A proline in a loop is the landmark of this site on a cupin domain-containing protein, which also takes in several strands and a terminal helix. The binder is a 74-residue, three-helix minibinder. All structures and effects on binding described here come from computation, not measurement.

Target sequence: MEKIIFNFDIFDGVKSAMLCETEFSKEIRITMSKDSIMKEHKAPSAIIVQVLRGEIEFEMSGEILVMGELDMVTLPALKPHSLKALKDSIIRLSLSKSDSHTRVFRAINN

Starting binder: LTEEQIEAIKLLLAERIYLAFLMGDREEFRKDAEKAVEEILEEAKEYVSEEEYQELRVVLFEQMEEWVDYYLNN

Here is the predicted structure of the unmutated complex.
């Protein structure tokens, strides 16, 4: 059993790190310095975006949400979105997993 | 290979490319994406014929170029 620590004290632009992989997700810490921007982009699978510390503007489909500590949004795959940090922020990005690499290839043989 | 199997493999690649985009140096991004294609292909060798491997190679590099172009052309 291993504790995963999202807390982080260095804020310099937008930085991402994959912290762990579970059976159903990859868990990424994103740190954003105040006023930094993650430009519009899309993920290939469904995601959860949660603010662990700080405050951001989350934009999707022309709508802007202000998200503070512990706030969370969910997105289906392929939905363009952007983020702007209103403060130094720590964000949890949870990317849903497709089947494991081995499971996909095992299905080919069956 | 079925269409469903090919789409599942393409999704595995898309996830790897997305992670490379999030975490990688933009100067190394294309190289990281190419590495992801080669790693998936290397594993596939155990499960597919040589003909299927070459078909998959074409499909995966085409898929890679689409995602790389998308992420580089913000």
């Amino acid at each position: 059993m291993e504790k995963i620590i999202f807390n982080f004290d260095i804020f310099d632009g937008v930085k991402s790190a994959m912290l762990c992989e579970t059976e159903f997700s990859k868990e990424i810490r994103i740190t954003m310095s105040k006023d930094s921007i993650m430009k519009e982009h899309k993920a290939p699978s469904a995601i959860i975006v949660q603010v662990l510390r700080g405050e951001i503007e989350f934009e999707m489909s022309g709508e802007i949400l202000v998200m503070g500590e512990l706030d969370m949004v969910t997105l289906p795959a392929l939905k363009p979105h952007s983020l702007k940090a209103l403060k130094d922020s720590i964000i949890r990005l949870s990317l849903s997993k497709s089947d494991s690499h081995t499971r996909v290839f095992r299905a080919i043989n069956n | 290979l079925t269409e469903e199997q090919i789409e599942a493999i393409k999704l595995l690649l898309a996830e790897r490319i997305y992670l490379a985009f999030l975490m990688g140096d933009r100067e190394e991004f294309r190289k990281d994406a190419e590495k992801a294609v080669e790693e998936i292909l290397e594993e596939a060798k155990e499960y597919v014929s040589e003909e299927e491997y070459q078909e998959l190679r074409v499909v995966l590099f085409e898929q890679m170029e689409e995602w790389v172009d998308y992420y580089l052309n913000n």

Binder helix 1 spans the site, helix 2 lies against the target's terminal helix, and helix 3 meets the target loop that carries the proline, P44. Mutations are always in the binder. Each variant is made from, and compared with, the current lead, meaning the best design so far.

Problem: What do E43H in helix 2 and W67N in helix 3 do?

Solution: Predicted affinity falls. H43 preserves the glutamate's hydrogen bond to target H101 and its contact with F105. N67, however, gives up the tryptophan's hold on target K42, P44 and L78, so losing that broad ring is the likelier cause.

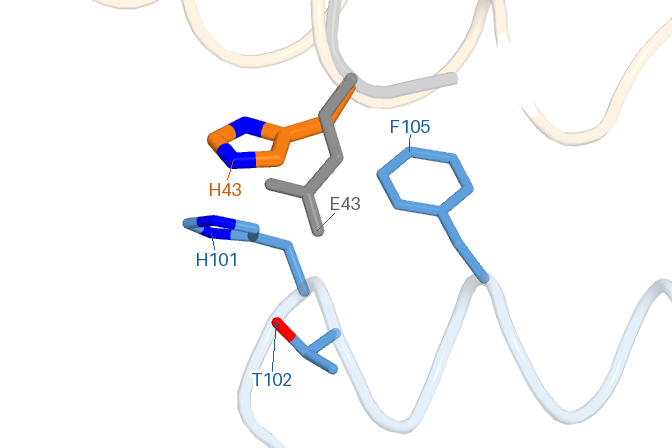
E43H beside target H101, T102 and F105, with the old side chain gray, the new one orange and target residues blue. Here and below, any dashes link polar atoms that lie close in one sampled model; the description keeps to bonds found in a majority of the models.

Problem: How does M23V in helix 1 fare with E43I?

Solution: The variant ranks lower. Valine still meets target S16 and A17 but falls short of M18. Isoleucine stays against target F105 but cannot hydrogen-bond to H101. Binder L22 also loses its backbone hydrogen bond to target S16.

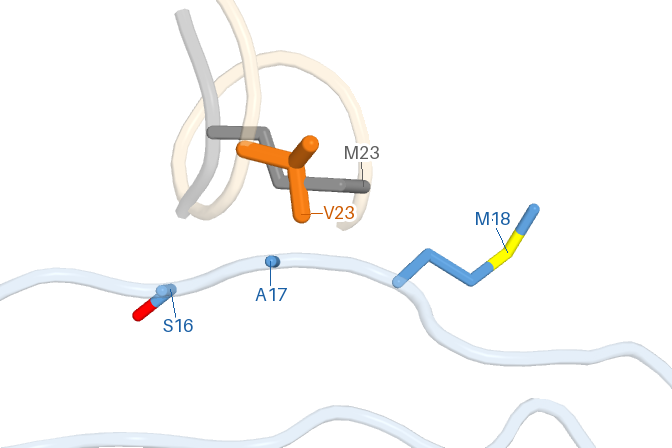
M23V with target S16, A17 and M18.

Problem: What follows from F21N in helix 1 and Y70L in helix 3?

Solution: Predicted binding is reduced. Both original rings rest on target H41, and neither replacement does. L70 still touches target K42 but lacks a hydroxyl to bond with its backbone, which may loosen the hold on this loop.

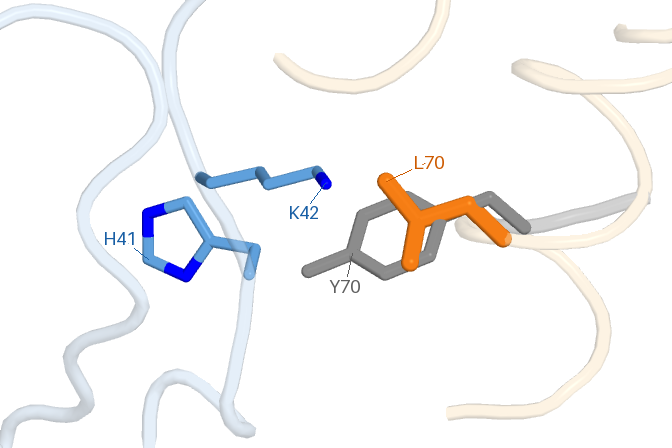
Y70L with target H41 and K42.

Problem: What about Q5V in helix 1 and N74Q at the binder's tail?

Solution: Predicted affinity rises, and both mutations enter the current lead. V5 keeps the contact with target I108 while giving up glutamine's hydrogen bond to the A107 backbone. Position 74 only grazes the target, at K39 before and E40 after. A compact hydrophobic side chain may suit target I108, though neither mutation is tested alone.

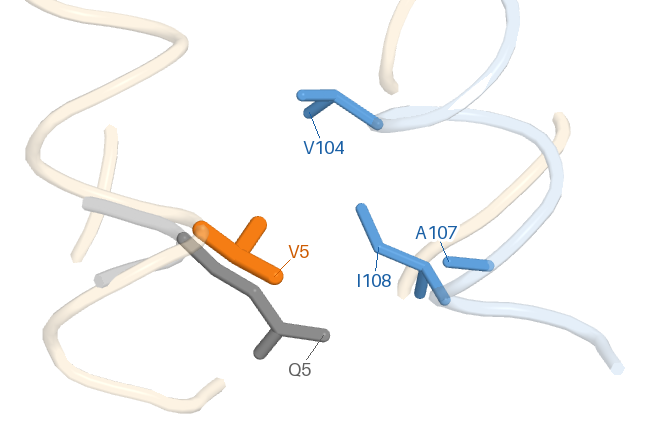
Q5V near target V104, A107 and I108.

Problem: How does the design respond to E15F in helix 1 with Y70D?

Solution: It underperforms in silico. F15 spreads over target P44, S45, L95, S96 and S98, but forfeits glutamate's hydrogen bonds to S45 and the S98 backbone. D70 lets go of target K42. The added nonpolar contact apparently cannot repay these losses.

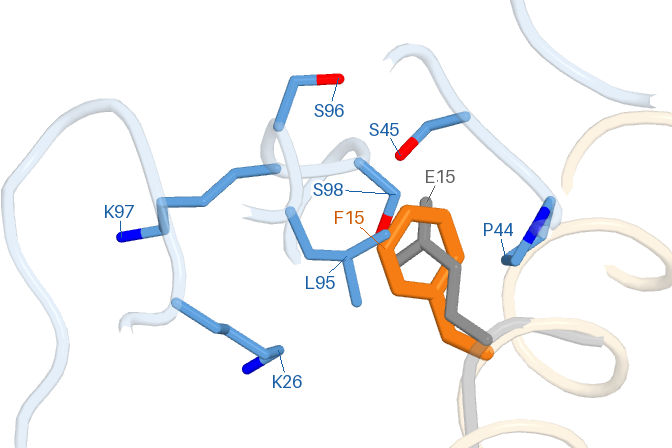
E15F among target P44, S45, L95, S96 and S98.

Problem: What is the effect of two lysines, F21K and E43K?

Solution: The pair is predicted to be harmful. Neither lysine settles on the target, whereas F21 touches target H41 and E43 lies against target H101 and F105. The start of the binder also slips off target I108, suggesting a looser fit along the terminal helix.

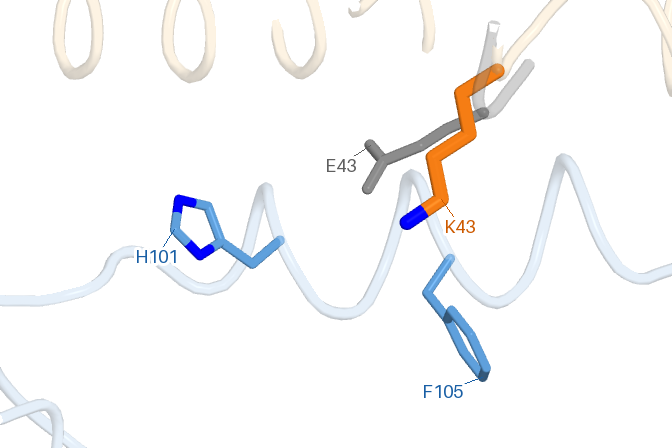
E43K with target H101 and F105.

Problem: How do L19F in helix 1 and Y47N in helix 2 compare with the current lead?

Solution: Together they rank lower. F19 keeps target I28 but exchanges K26 and L95 for M18. N47 keeps target I108 and loses F105. Either the altered fit on the strands or the missing aromatic contact could be responsible.

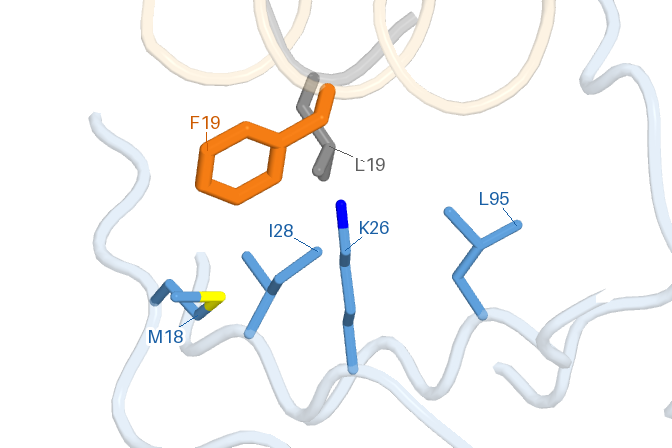
L19F among target M18, K26, I28 and L95.

Problem: What happens with E43L and, in helix 3, Y71W?

Solution: Predicted affinity falls sharply. L43 loses the glutamate's contacts with target H101 and F105. W71 leans on target H41 in place of the tyrosine's hydrogen bond to the K42 backbone. Disturbing both helix and loop contacts may explain the size of the drop.

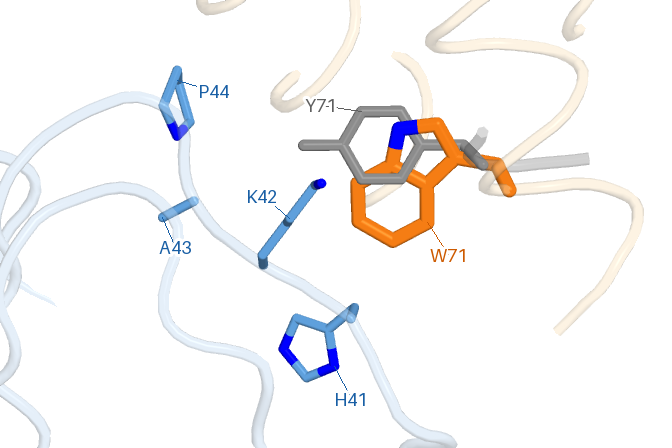
Y71W beside target H41, K42, A43 and P44.

Problem: What do A8V and F21S, both in helix 1, do?

Solution: Predicted binding is essentially unchanged, and the current lead stays. Valine sits on target V104 as alanine does. Serine gives up target H41, which suggests that the ring at binder position 21 contributes little.

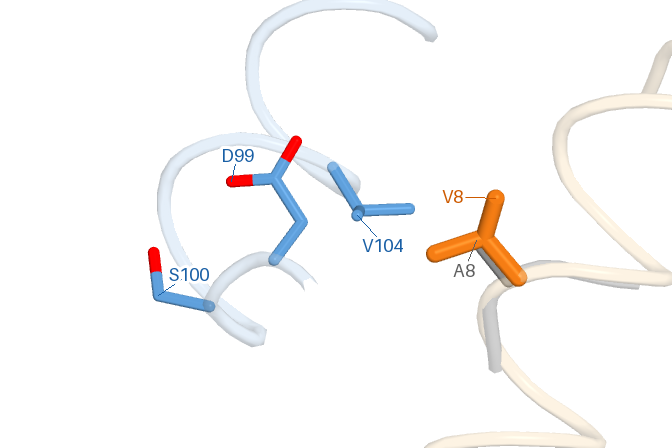
A8V near target D99, S100 and V104.

Problem: How does L1V at the binder's tip fare with L11G in helix 1?

Solution: The pair is predicted to be harmless, but is not adopted. L1 rests on target I108 and L11 on target P44 and S98, while their replacements merely brush I108 and S98, respectively. Neither leucine appears essential.

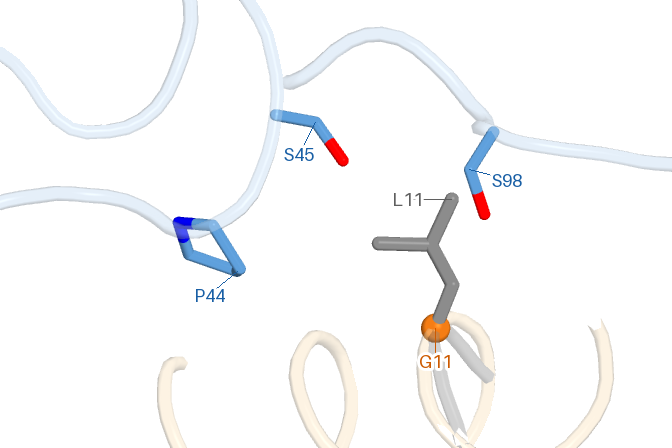
L11G with target P44, S45 and S98.

Problem: What if A8V is paired with L22H in helix 1?

Solution: The variant ranks far lower. V8 still meets target V104. H22 moves against target M38 and H41, and the leucine's backbone hydrogen bond to S16 disappears. Binder W67 also loses target P44. Since A8V is tolerated alongside F21S, suspicion falls on the histidine, whose polar ring may shift the binder against the loop.

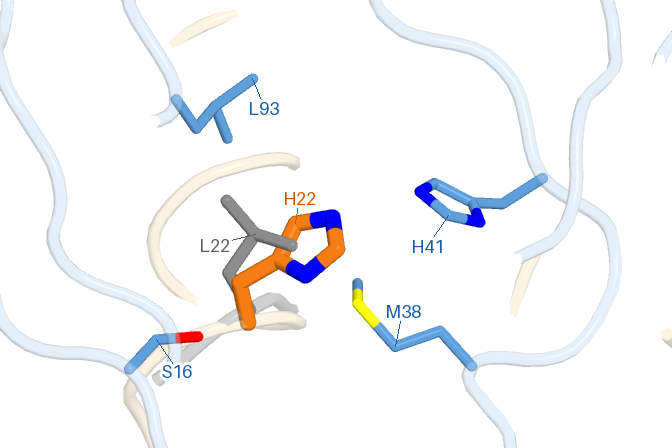
L22H among target S16, M38, H41 and L93.

Problem: What comes of combining F21Y with M23V?

Solution: Predicted affinity holds about level, and neither mutation is kept. Y21 leaves target H41, and V23 loses target M18, which binder L19 picks up. The hydrogen bond to target S16 goes too, so it seems dispensable. This points to E43I as the likelier burden in the earlier M23V variant.

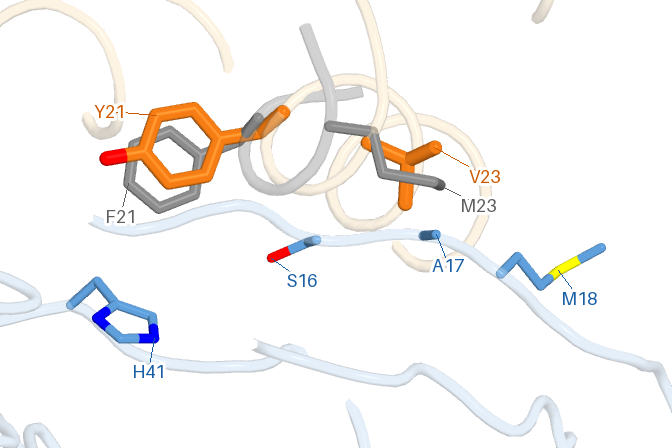
M23V and F21Y with target S16, A17, M18 and H41.

Problem: How does A8V do alongside A44L in helix 2?

Solution: Predicted binding is reduced. The positions keep their respective target partners, V104 and F105, yet helix 1 loses contacts with target I108 and S98 and its hydrogen bond to S45. Leucine may be too bulky for the alanine's space, nudging the binder out of position.

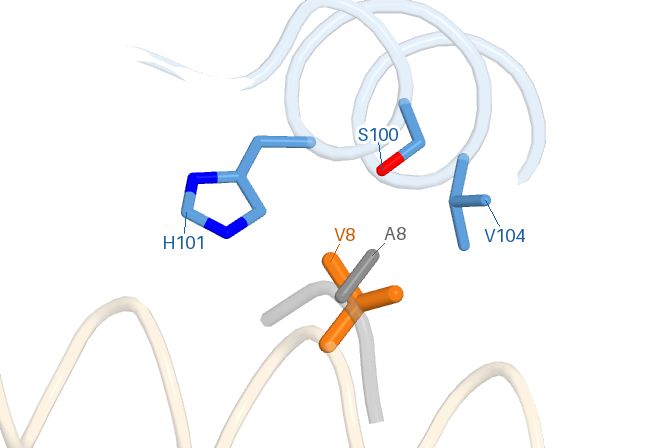
A8V near target S100, H101 and V104.

Problem: What is the effect of V5Y and A14F in helix 1?

Solution: The variant underperforms badly in silico. Y5 adds target V104 to I108, and F14 extends from target P44 to K42, A43 and L78. Meanwhile binder L1, L11 and E15 lose contacts with target I108, S98 and S45, respectively. The rings touch more of the target but may prop the helix away from it.

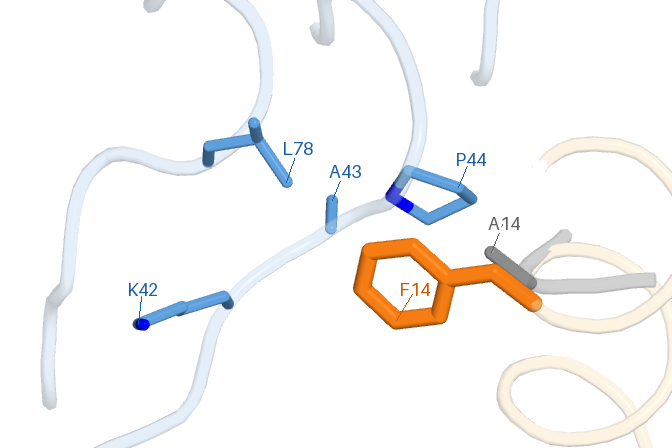
A14F among target K42, A43, P44 and L78.

Problem: What about L12V in helix 1 with Y47R?

Solution: The ranking is about the same, so the current lead stands. Valine keeps the leucine's contact with target H101, while arginine trades the tyrosine's F105 and I108 for target N109. Position 47 seems not to need a ring, which casts some suspicion on L19F in the earlier Y47N variant.

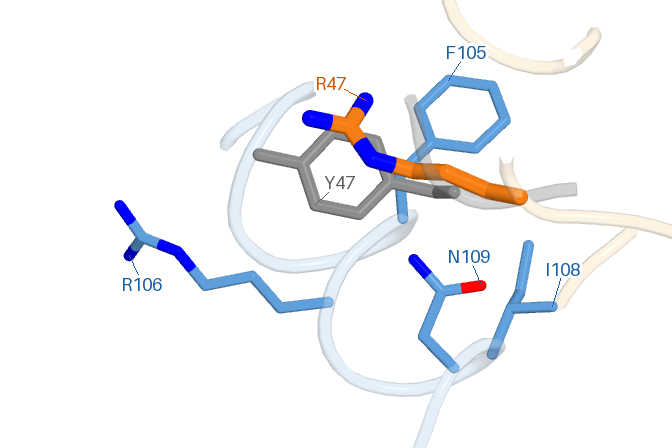
Y47R beside target F105, R106, I108 and N109.

Problem: How does the design respond to Y18H in helix 1 with Y70W?

Solution: Predicted affinity falls steeply. H18 retains target A43, P44 and L95 but no longer reaches L93. W70 touches target H41, K42 and P80 without the tyrosine's bond to the K42 backbone. A less well filled hydrophobic patch and the missing hydroxyl may both contribute.

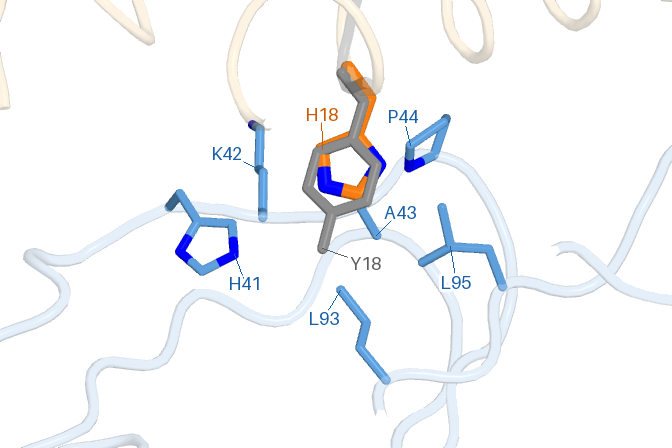
Y18H among target A43, P44, L93 and L95.

Problem: What follows from A44S and Y71A?

Solution: The combination is predicted to be harmful. Serine stays on target F105, but A71 has no lasting contact, and the target K42 backbone loses its hydrogen bonds from both binder positions 70 and 71. That loss is a plausible cause, though a polar serine against an aromatic ring could add to it.

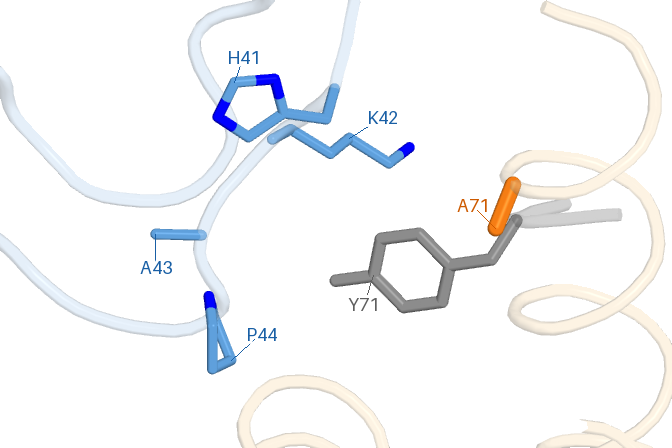
Y71A beside target H41, K42, A43 and P44.

Problem: What happens when L11F accompanies A44L?

Solution: This variant ranks lower. F11 adds target S45 to P44 and S98, but L44 leaves target F105 and only skims V104 and I108. Binder L1 and V5 also part from target I108. As before, bulk at position 44 may upset the fit against the terminal helix.

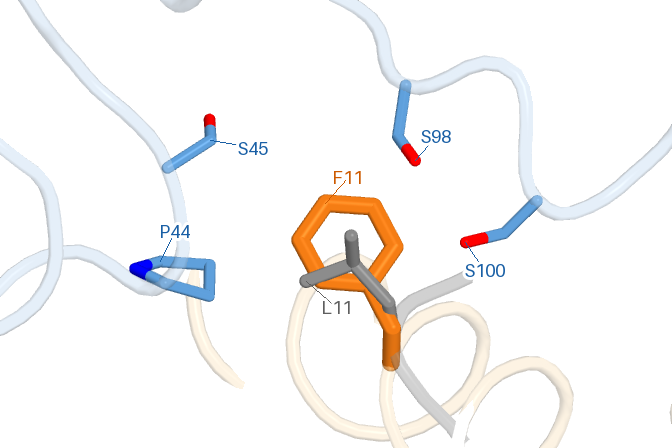
L11F with target P44, S45, S98 and S100.

Problem: What do the neighboring helix 1 mutations E15N and R16D do?

Solution: Predicted binding is improved, and both are carried forward. N15 keeps the hydrogen bond to target S45, loses the one to the S98 backbone and gains contact with L95. Where R16 hardly reaches target H101, D16 forms a salt bridge with target K26. Charge pairing is a plausible benefit, but the mutations are not separated, and a bridge from binder E15 to the same lysine appears in several lower-ranked variants. Those usually lose the S45 bond, so satisfying both partners at once may be what matters.

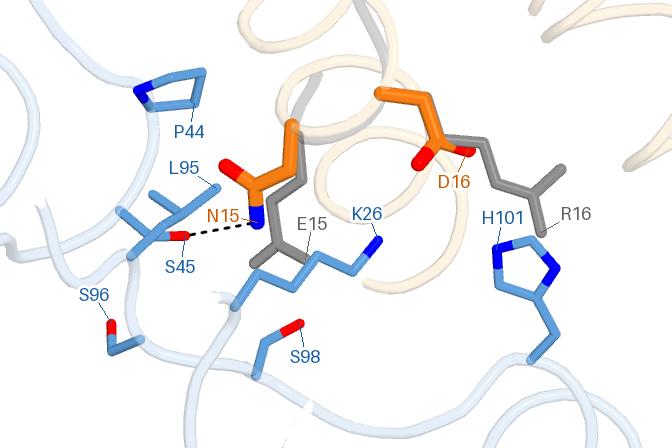
E15N and R16D with target K26, S45, L95, S98 and H101.

The best design overall carries Q5V, E15N, R16D and N74Q. It outperforms the start in silico, and its interface is predicted with confidence.

Final binder: LTEEVIEAIKLLLANDIYLAFLMGDREEFRKDAEKAVEEILEEAKEYVSEEEYQELRVVLFEQMEEWVDYYLNQ

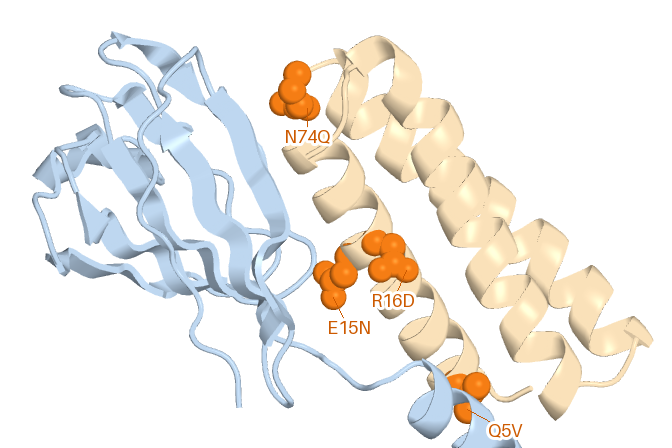
The whole final complex, with the target pale blue, the binder pale orange and side chains that differ from the start as orange spheres.

For this target, the predictions favor a largely hydrophobic helix 1 with a polar center: N15 bonding to target S45, and acidic D16 facing target K26. Around them they favor compact V5 on target I108, small A14 on target P44, Y18 reaching target L93 and L95, and leucines at 19 and 22. On helix 2, they favor E43 beside target H101 and a small A44 against target F105. On helix 3, they favor W67 over target P44 and L78, with Y70 and Y71 bonding to the target K42 backbone.

Binder positions 1, 8, 11, 12, 21, 23 and 47 each accept at least one substitution with little predicted change. The predictions argue against large side chains at 5, 14, 15 and 44, histidine at 18 or 22, and replacing E43 or the helix 3 aromatics. Because the mutations come in pairs, each of these single-position preferences remains an inference.